# Shaping a nanobody against MPRIP

On human myosin phosphatase Rho-interacting protein (MPRIP), this nanobody covers a patch of strands rich in aromatic residues and a neighbouring loop that presents two acidic side chains, a methionine and a proline. All structures and binding outcomes here are computed predictions, and none comes from an assay.

Target sequence: KPIYGGWLLLAPDGTDFDNPVHRSRKWQRRFFILYEHGLLRYALDEMPTTLPQGTINMNQCTDVVDGEGRTGQKFSLCILTPEKEHFIRAETKEIVSGWLEMLMVYPR

Starting binder: EVQLVESGGGLVQPGGSLRLSCAASGFDFSRYSMAWYRQAPGKGRELVARIWSGGYTYYADSVKGRFTISRDNAKNTLYLQMNSLRPEDTAVYYCAAKLYNGRLDYTEDAYDYWGQGTLVTVSS

The two are predicted to dock like this:
Amino acid sequence: KPIYGGWLLLAPDGTDFDNPVHRSRKWQRRFFILYEHGLLRYALDEMPTTLPQGTINMNQCTDVVDGEGRTGQKFSLCILTPEKEHFIRAETKEIVSGWLEMLMVYPR
Amino acid sequence: EVQLVESGGGLVQPGGSLRLSCAASGFDFSRYSMAWYRQAPGKGRELVARIWSGGYTYYADSVKGRFTISRDNAKNTLYLQMNSLRPEDTAVYYCAAKLYNGRLDYTEDAYDYWGQGTLVTVSS
Repeated sequence: KPIYGGWLLLAPDGTDFDNPVHRSRKWQRRFFILYEHGLLRYALDEMPTTLPQGTINMNQCTDVVDGEGRTGQKFSLCILTPEKEHFIRAETKEIVSGWLEMLMVYPR
Repeated sequence: EVQLVESGGGLVQPGGSLRLSCAASGFDFSRYSMAWYRQAPGKGRELVARIWSGGYTYYADSVKGRFTISRDNAKNTLYLQMNSLRPEDTAVYYCAAKLYNGRLDYTEDAYDYWGQGTLVTVSS
């Protein structure tokens, strides 16, 4: 059951913000859906049945932290999993704060 | 300022066709889920069709096969092609826009913006 969602910018997979070439990469606009069971998926539109571009298992998430120091972008978050780091960015403080509240329950 | 302006309504005989347009401004149209609703005299507002930002569509059973919803994101315009019109289709037709953000309920019909409506009358 989807419980929370919205449009966010997602840094391309494999972005290393310590590499200047990577810092110029265009962030990808995706619609994120958080499901009740801790699956966070993202896709090209807001319909829950749209084929997802990717997923993040929040049940394996180790931390959710402010992303500004790493990304140089306001209203960004870093979602840490054992497999990789995911960087998301919202348009406003209100949007990122709502996401942080929803996502902070998962890190162990 | 957000605006949704419907046009294309009018009087048509049963079996006829009309094409409704909804011109949108003041928001990022390409991100919004769009819908057509209608309200017949003395009745509640009912969903006619929806179209998600990626183009997927949904139709009420009463209009399937006869009506086609579409959108042109480059022109910020939503359309409803209505064919094989029946007297039961007589209603004011409203354009509506919703941005899903925050707590999600895909069954909820609370839309962020509504147009003023355009009257469609199907009569002999």

Numbering is sequential along each chain, with no antibody scheme. Each round mutates the reference, meaning the best binder so far, within its recognition loops (CDRs).

## Round 1: G102N

Does G102N make this nanobody a weaker binder of MPRIP?

Result: Yes, it is predicted to be far weaker. In CDR3, binder G102 hydrogen-bonds backbone to backbone with target G5. With asparagine, the binder cannot be placed reliably. Such a close approach probably leaves no room for a side chain.

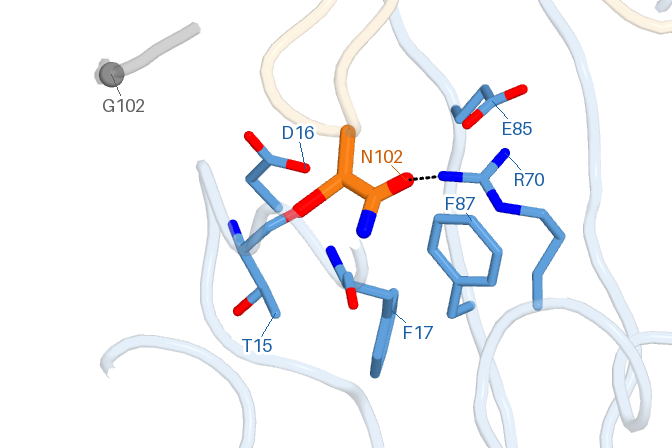
G102N, with the old binder laid onto the new pose, shows the old residue in gray, the new in orange and target T15, D16, F17, R70, E85 and F87 in blue. These views use one predicted model apiece and draw its polar contacts as dashes; the discussion ignores those that don't recur across predictions.

## Round 2: Y32H

How does the Y32H variant bind compared with the reference?

Result: It is predicted to bind much more weakly. Binder Y32, in CDR1, only grazes target E46, yet the histidine variant has no dependable binding mode. That faint contact does not explain the loss.

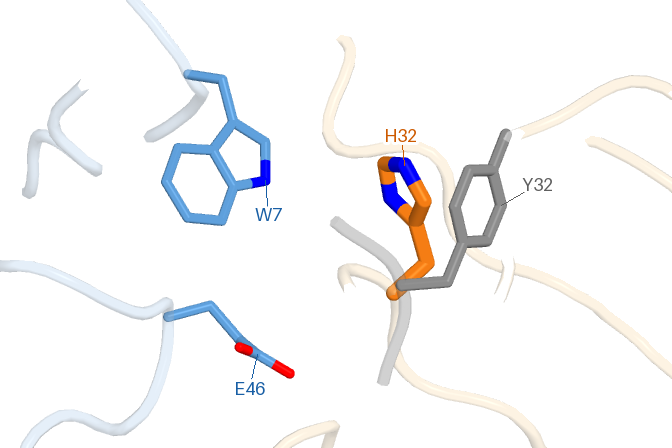
Y32H is shown with target W7 and E46.

## Round 3: G54N

Should we expect G54N to leave binding intact, or change it?

Result: Expect a large change for the worse. Binder G54, in CDR2, brushes target D45, and the mutant's position on the target is uncertain. The loop may need glycine's small size or backbone freedom.

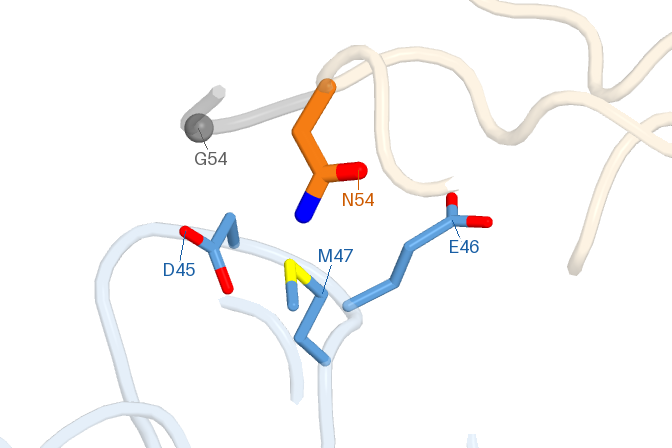
G54N is shown with target D45, E46 and M47.

## Round 4: S33N and W52K

Do S33N and W52K together improve binding?

Result: No, they make predicted binding far worse. Binder S33, in CDR1, lightly touches target E46, while binder W52, in CDR2, rests against target E46 and M47. The variant forms no convincing complex. Losing the broad ring may matter, but the two effects cannot be separated.

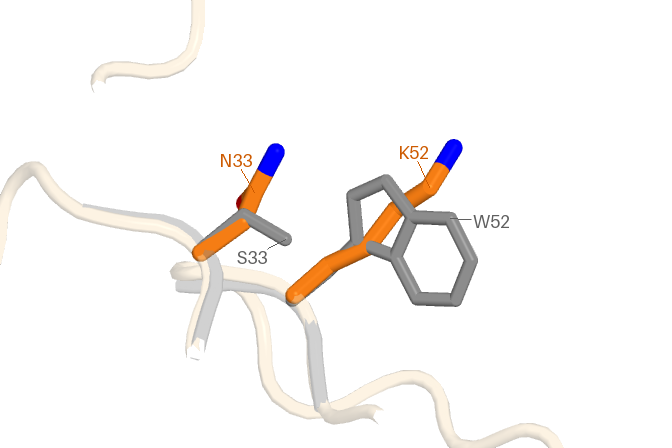
S33N and W52K are shown with the old binder laid onto the new pose.

## Round 5: S33Y and S53K

Do S33Y and S53K make this a weaker binder?

Result: Yes, far weaker in the prediction, with no reliable placement. Binder S53, in CDR2, hydrogen-bonds to target E46 through both backbone and side chain, and binder S33 lies beside the same glutamate. Either larger replacement could crowd it, even though lysine offers an opposite charge.

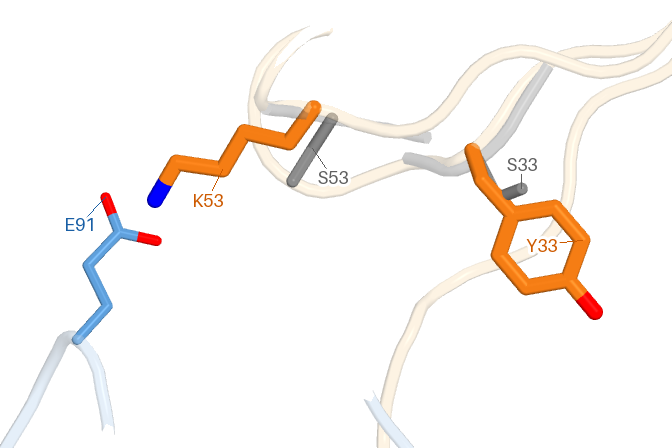
S33Y and S53K are shown with target E91, the old binder laid onto the new pose.

## Round 6: S33T and L104I

How does the variant with S33T and L104I bind compared with the reference?

Result: It is predicted to bind more tightly and becomes the reference. Where serine made only slight contact, binder T33 forms backbone and side-chain hydrogen bonds to target E46. In CDR3, binder I104 keeps leucine's contacts with target Y4 and G5 and trades target I33 for P2. Binder R103 also picks up target Y4, and binder Y106 picks up target I33. Threonine's hydroxyl plausibly suits the carboxylate, but neither mutation can be credited alone.

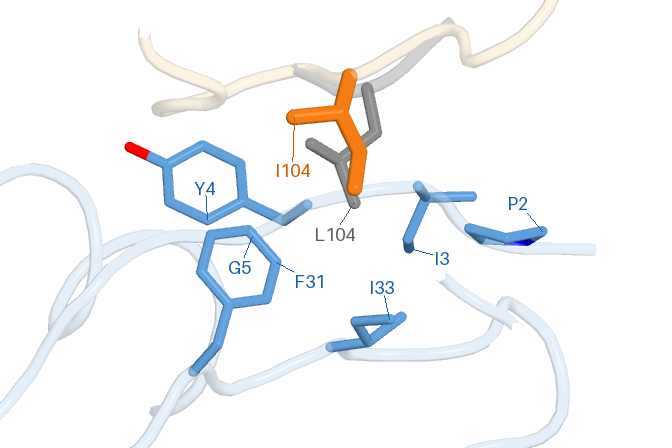
L104I is shown with target P2, I3, Y4, G5, F31 and I33.

## Round 7: W52T

Should we expect W52T to leave binding intact, or change it?

Result: Expect a change for the worse. Binder W52 lies against target E46 and M47. Threonine keeps M47 and gives up E46, instead touching and hydrogen-bonding to target D45. Binder Y56 shifts from target M47 to D45 and T50, binder S53 gains target W7, and binder R31 loses its packing against target R29. These new contacts apparently cannot replace tryptophan's broad surface, so W52 stays.

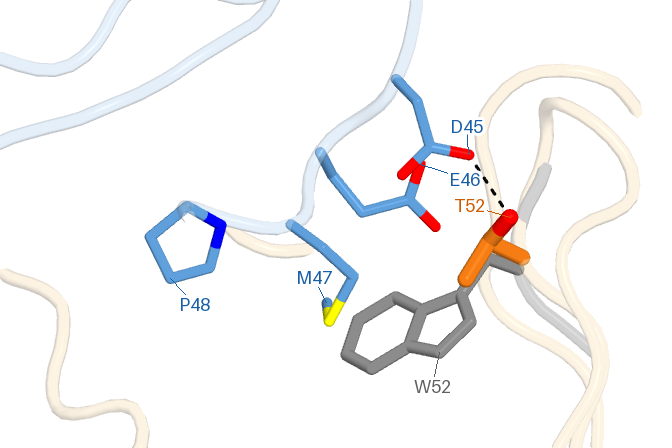
W52T is shown with target D45, E46, M47 and P48.

## Round 8: G102A

Does G102A improve binding?

Result: No, it makes predicted binding much worse. Binder G102 bonds to the backbone of target G5, and adding just a methyl group leaves no trustworthy complex. Taken with G102N, this suggests that the spacing or backbone shape calls for glycine.

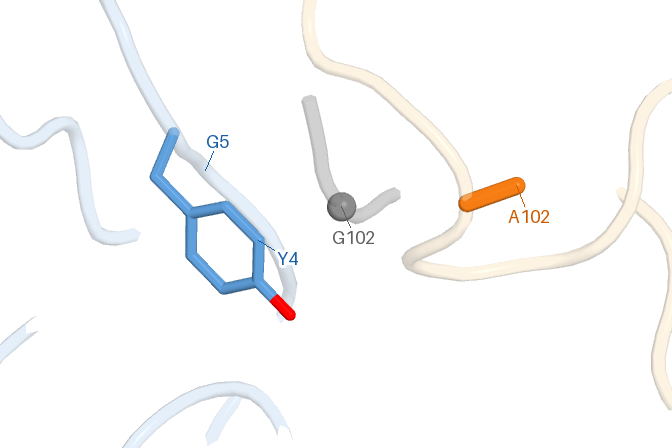
G102A is shown with target Y4 and G5.

## Round 9: Y100H

Does Y100H make this a weaker binder?

Result: Yes, modelled binding is far weaker. Binder Y100, in CDR3, nestles against target F31 and E46, whereas the histidine variant has no settled position. A smaller, more polar ring probably covers the phenylalanine less well.

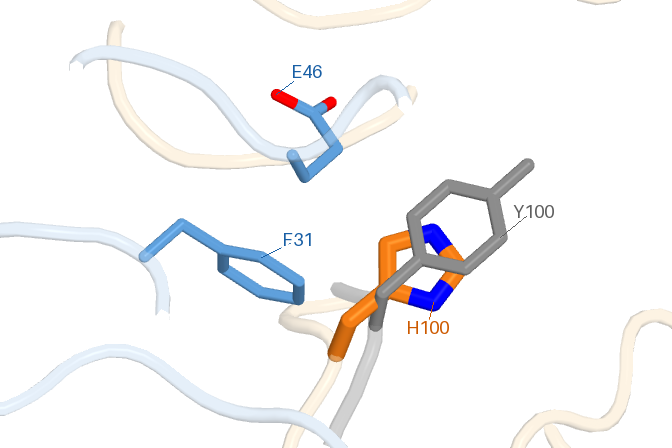
Y100H is shown with target F31 and E46.

## Round 10: Y56S

How does the Y56S variant bind compared with the reference?

Result: It is predicted to bind more tightly, and Y56S is carried forward. In CDR2, binder S56 touches target M47 as tyrosine did, and binder W52 now also reaches target P48. Removing a bulky neighbour may let the tryptophan settle against the target loop.

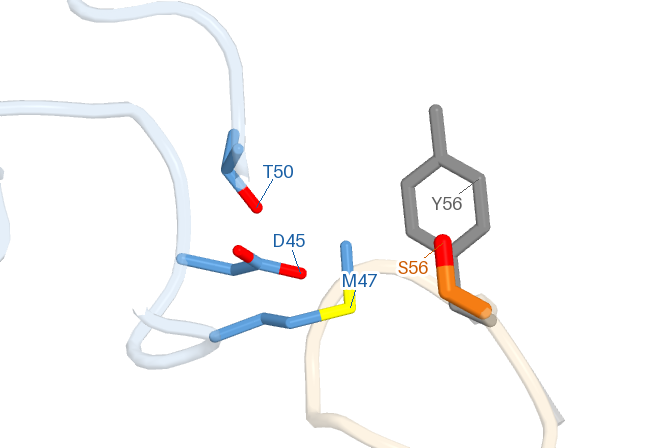
Y56S is shown with target D45, M47 and T50.

## Round 11: N101Y

Should we expect N101Y to leave binding intact, or change it?

Result: Expect it to become much worse. Binder N101, in CDR3, skims target G5 and G6, and with tyrosine no credible binding mode emerges. The ring is probably too large so close to the strand.

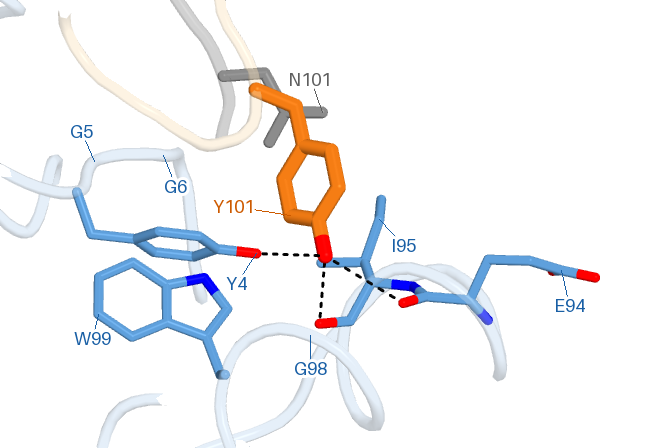
N101Y is shown with target Y4, G5, G6, E94, I95, G98 and W99.

## Round 12: L99K

Does L99K improve binding?

Result: No, computed binding is far worse. Binder L99, in CDR3, hardly reaches target W7. Lysine does lie against that ring, but binder R31 loses a salt bridge that it makes with target E91 in the reference, and binder W52 loses target P48. The added charge may unsettle the surrounding interface, outweighing the closer contact.

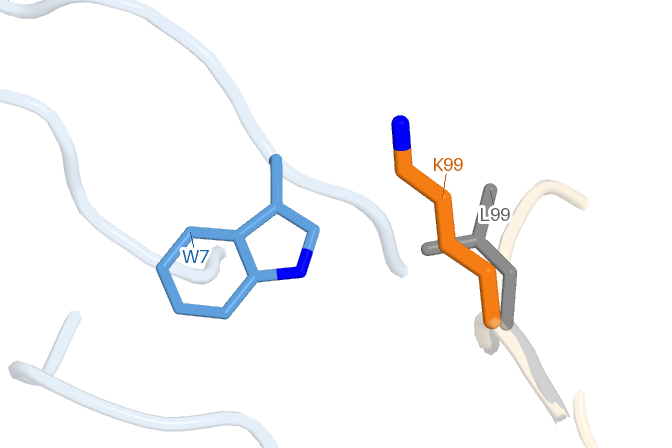
L99K is shown with target W7.

## Round 13: N101T

Does N101T make this a weaker binder?

Result: No, it is predicted to be a stronger one and becomes the reference. Like asparagine, binder T101 only skims target G5 and G6, while binder R103 loses contact with target M102. The contacts do not explain the gain. Compact, branched threonine may steady the loop where tyrosine would crowd it.

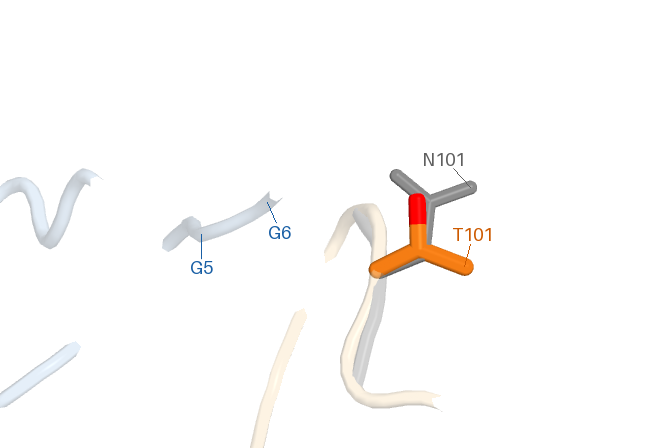
N101T is shown with target G5 and G6.

## Round 14: R103M

How does the R103M variant bind compared with the reference?

Result: It is predicted to bind slightly more weakly, so arginine stays. Binder R103, in CDR3, leans on target Y4. Methionine keeps that contact and adds M102 on a target helix, so the contacts leave the small loss unexplained.

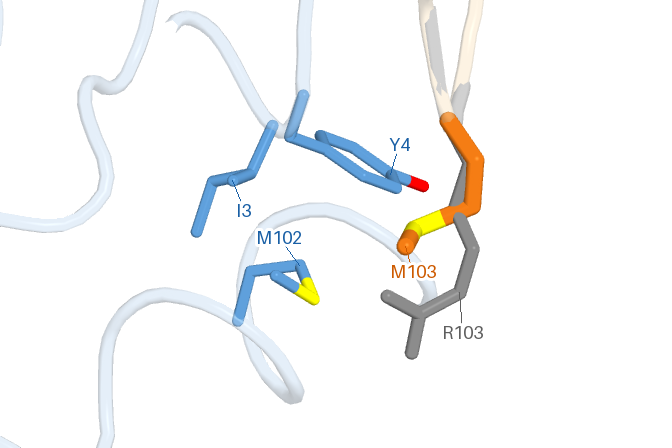
R103M is shown with target I3, Y4 and M102.

## What MPRIP wants from a binder

The best design carries S33T, Y56S, N101T and L104I. It is predicted to bind far better than the start, and its interface is modelled with confidence.

Final binder: EVQLVESGGGLVQPGGSLRLSCAASGFDFSRYTMAWYRQAPGKGRELVARIWSGGSTYYADSVKGRFTISRDNAKNTLYLQMNSLRPEDTAVYYCAAKLYTGRIDYTEDAYDYWGQGTLVTVSS

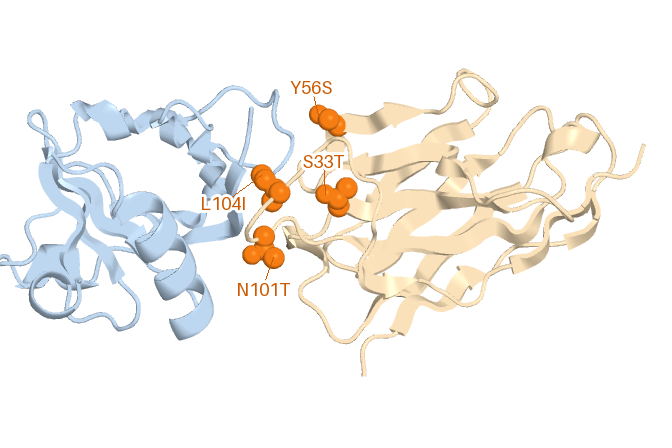
The final complex shows the target in pale blue and the binder in pale orange, with side chains that differ from the start as orange spheres.

At the target's acidic loop, the predictions favor small hydroxyl side chains at binder positions 33 and 53, both hydrogen-bonding to target E46, although these positions change only in paired mutations. Aromatic residues complete the surround: binder W52 covers target E46, M47 and P48, binder Y100 meets target F31 and E46, and binder Y106, never varied, bonds to the backbone of target E46. Nearby, glycine is favored at binder position 54, where it makes a backbone hydrogen bond to target D45, and serine is preferred to tyrosine at 56.

Along the strands, the predictions favor binder G102 for backbone pairing with target G5, with compact T101 beside it. Binder R103 and hydrophobic I104 cover target Y4, while binder R31 engages target W7, R29 and E91.

In the binder, the predictions argue against side chains at 54 or 102, a large ring at 101, lysine at 99, histidine at 32 or 100, and giving up W52. An extra contact alone is no assurance of better predicted binding.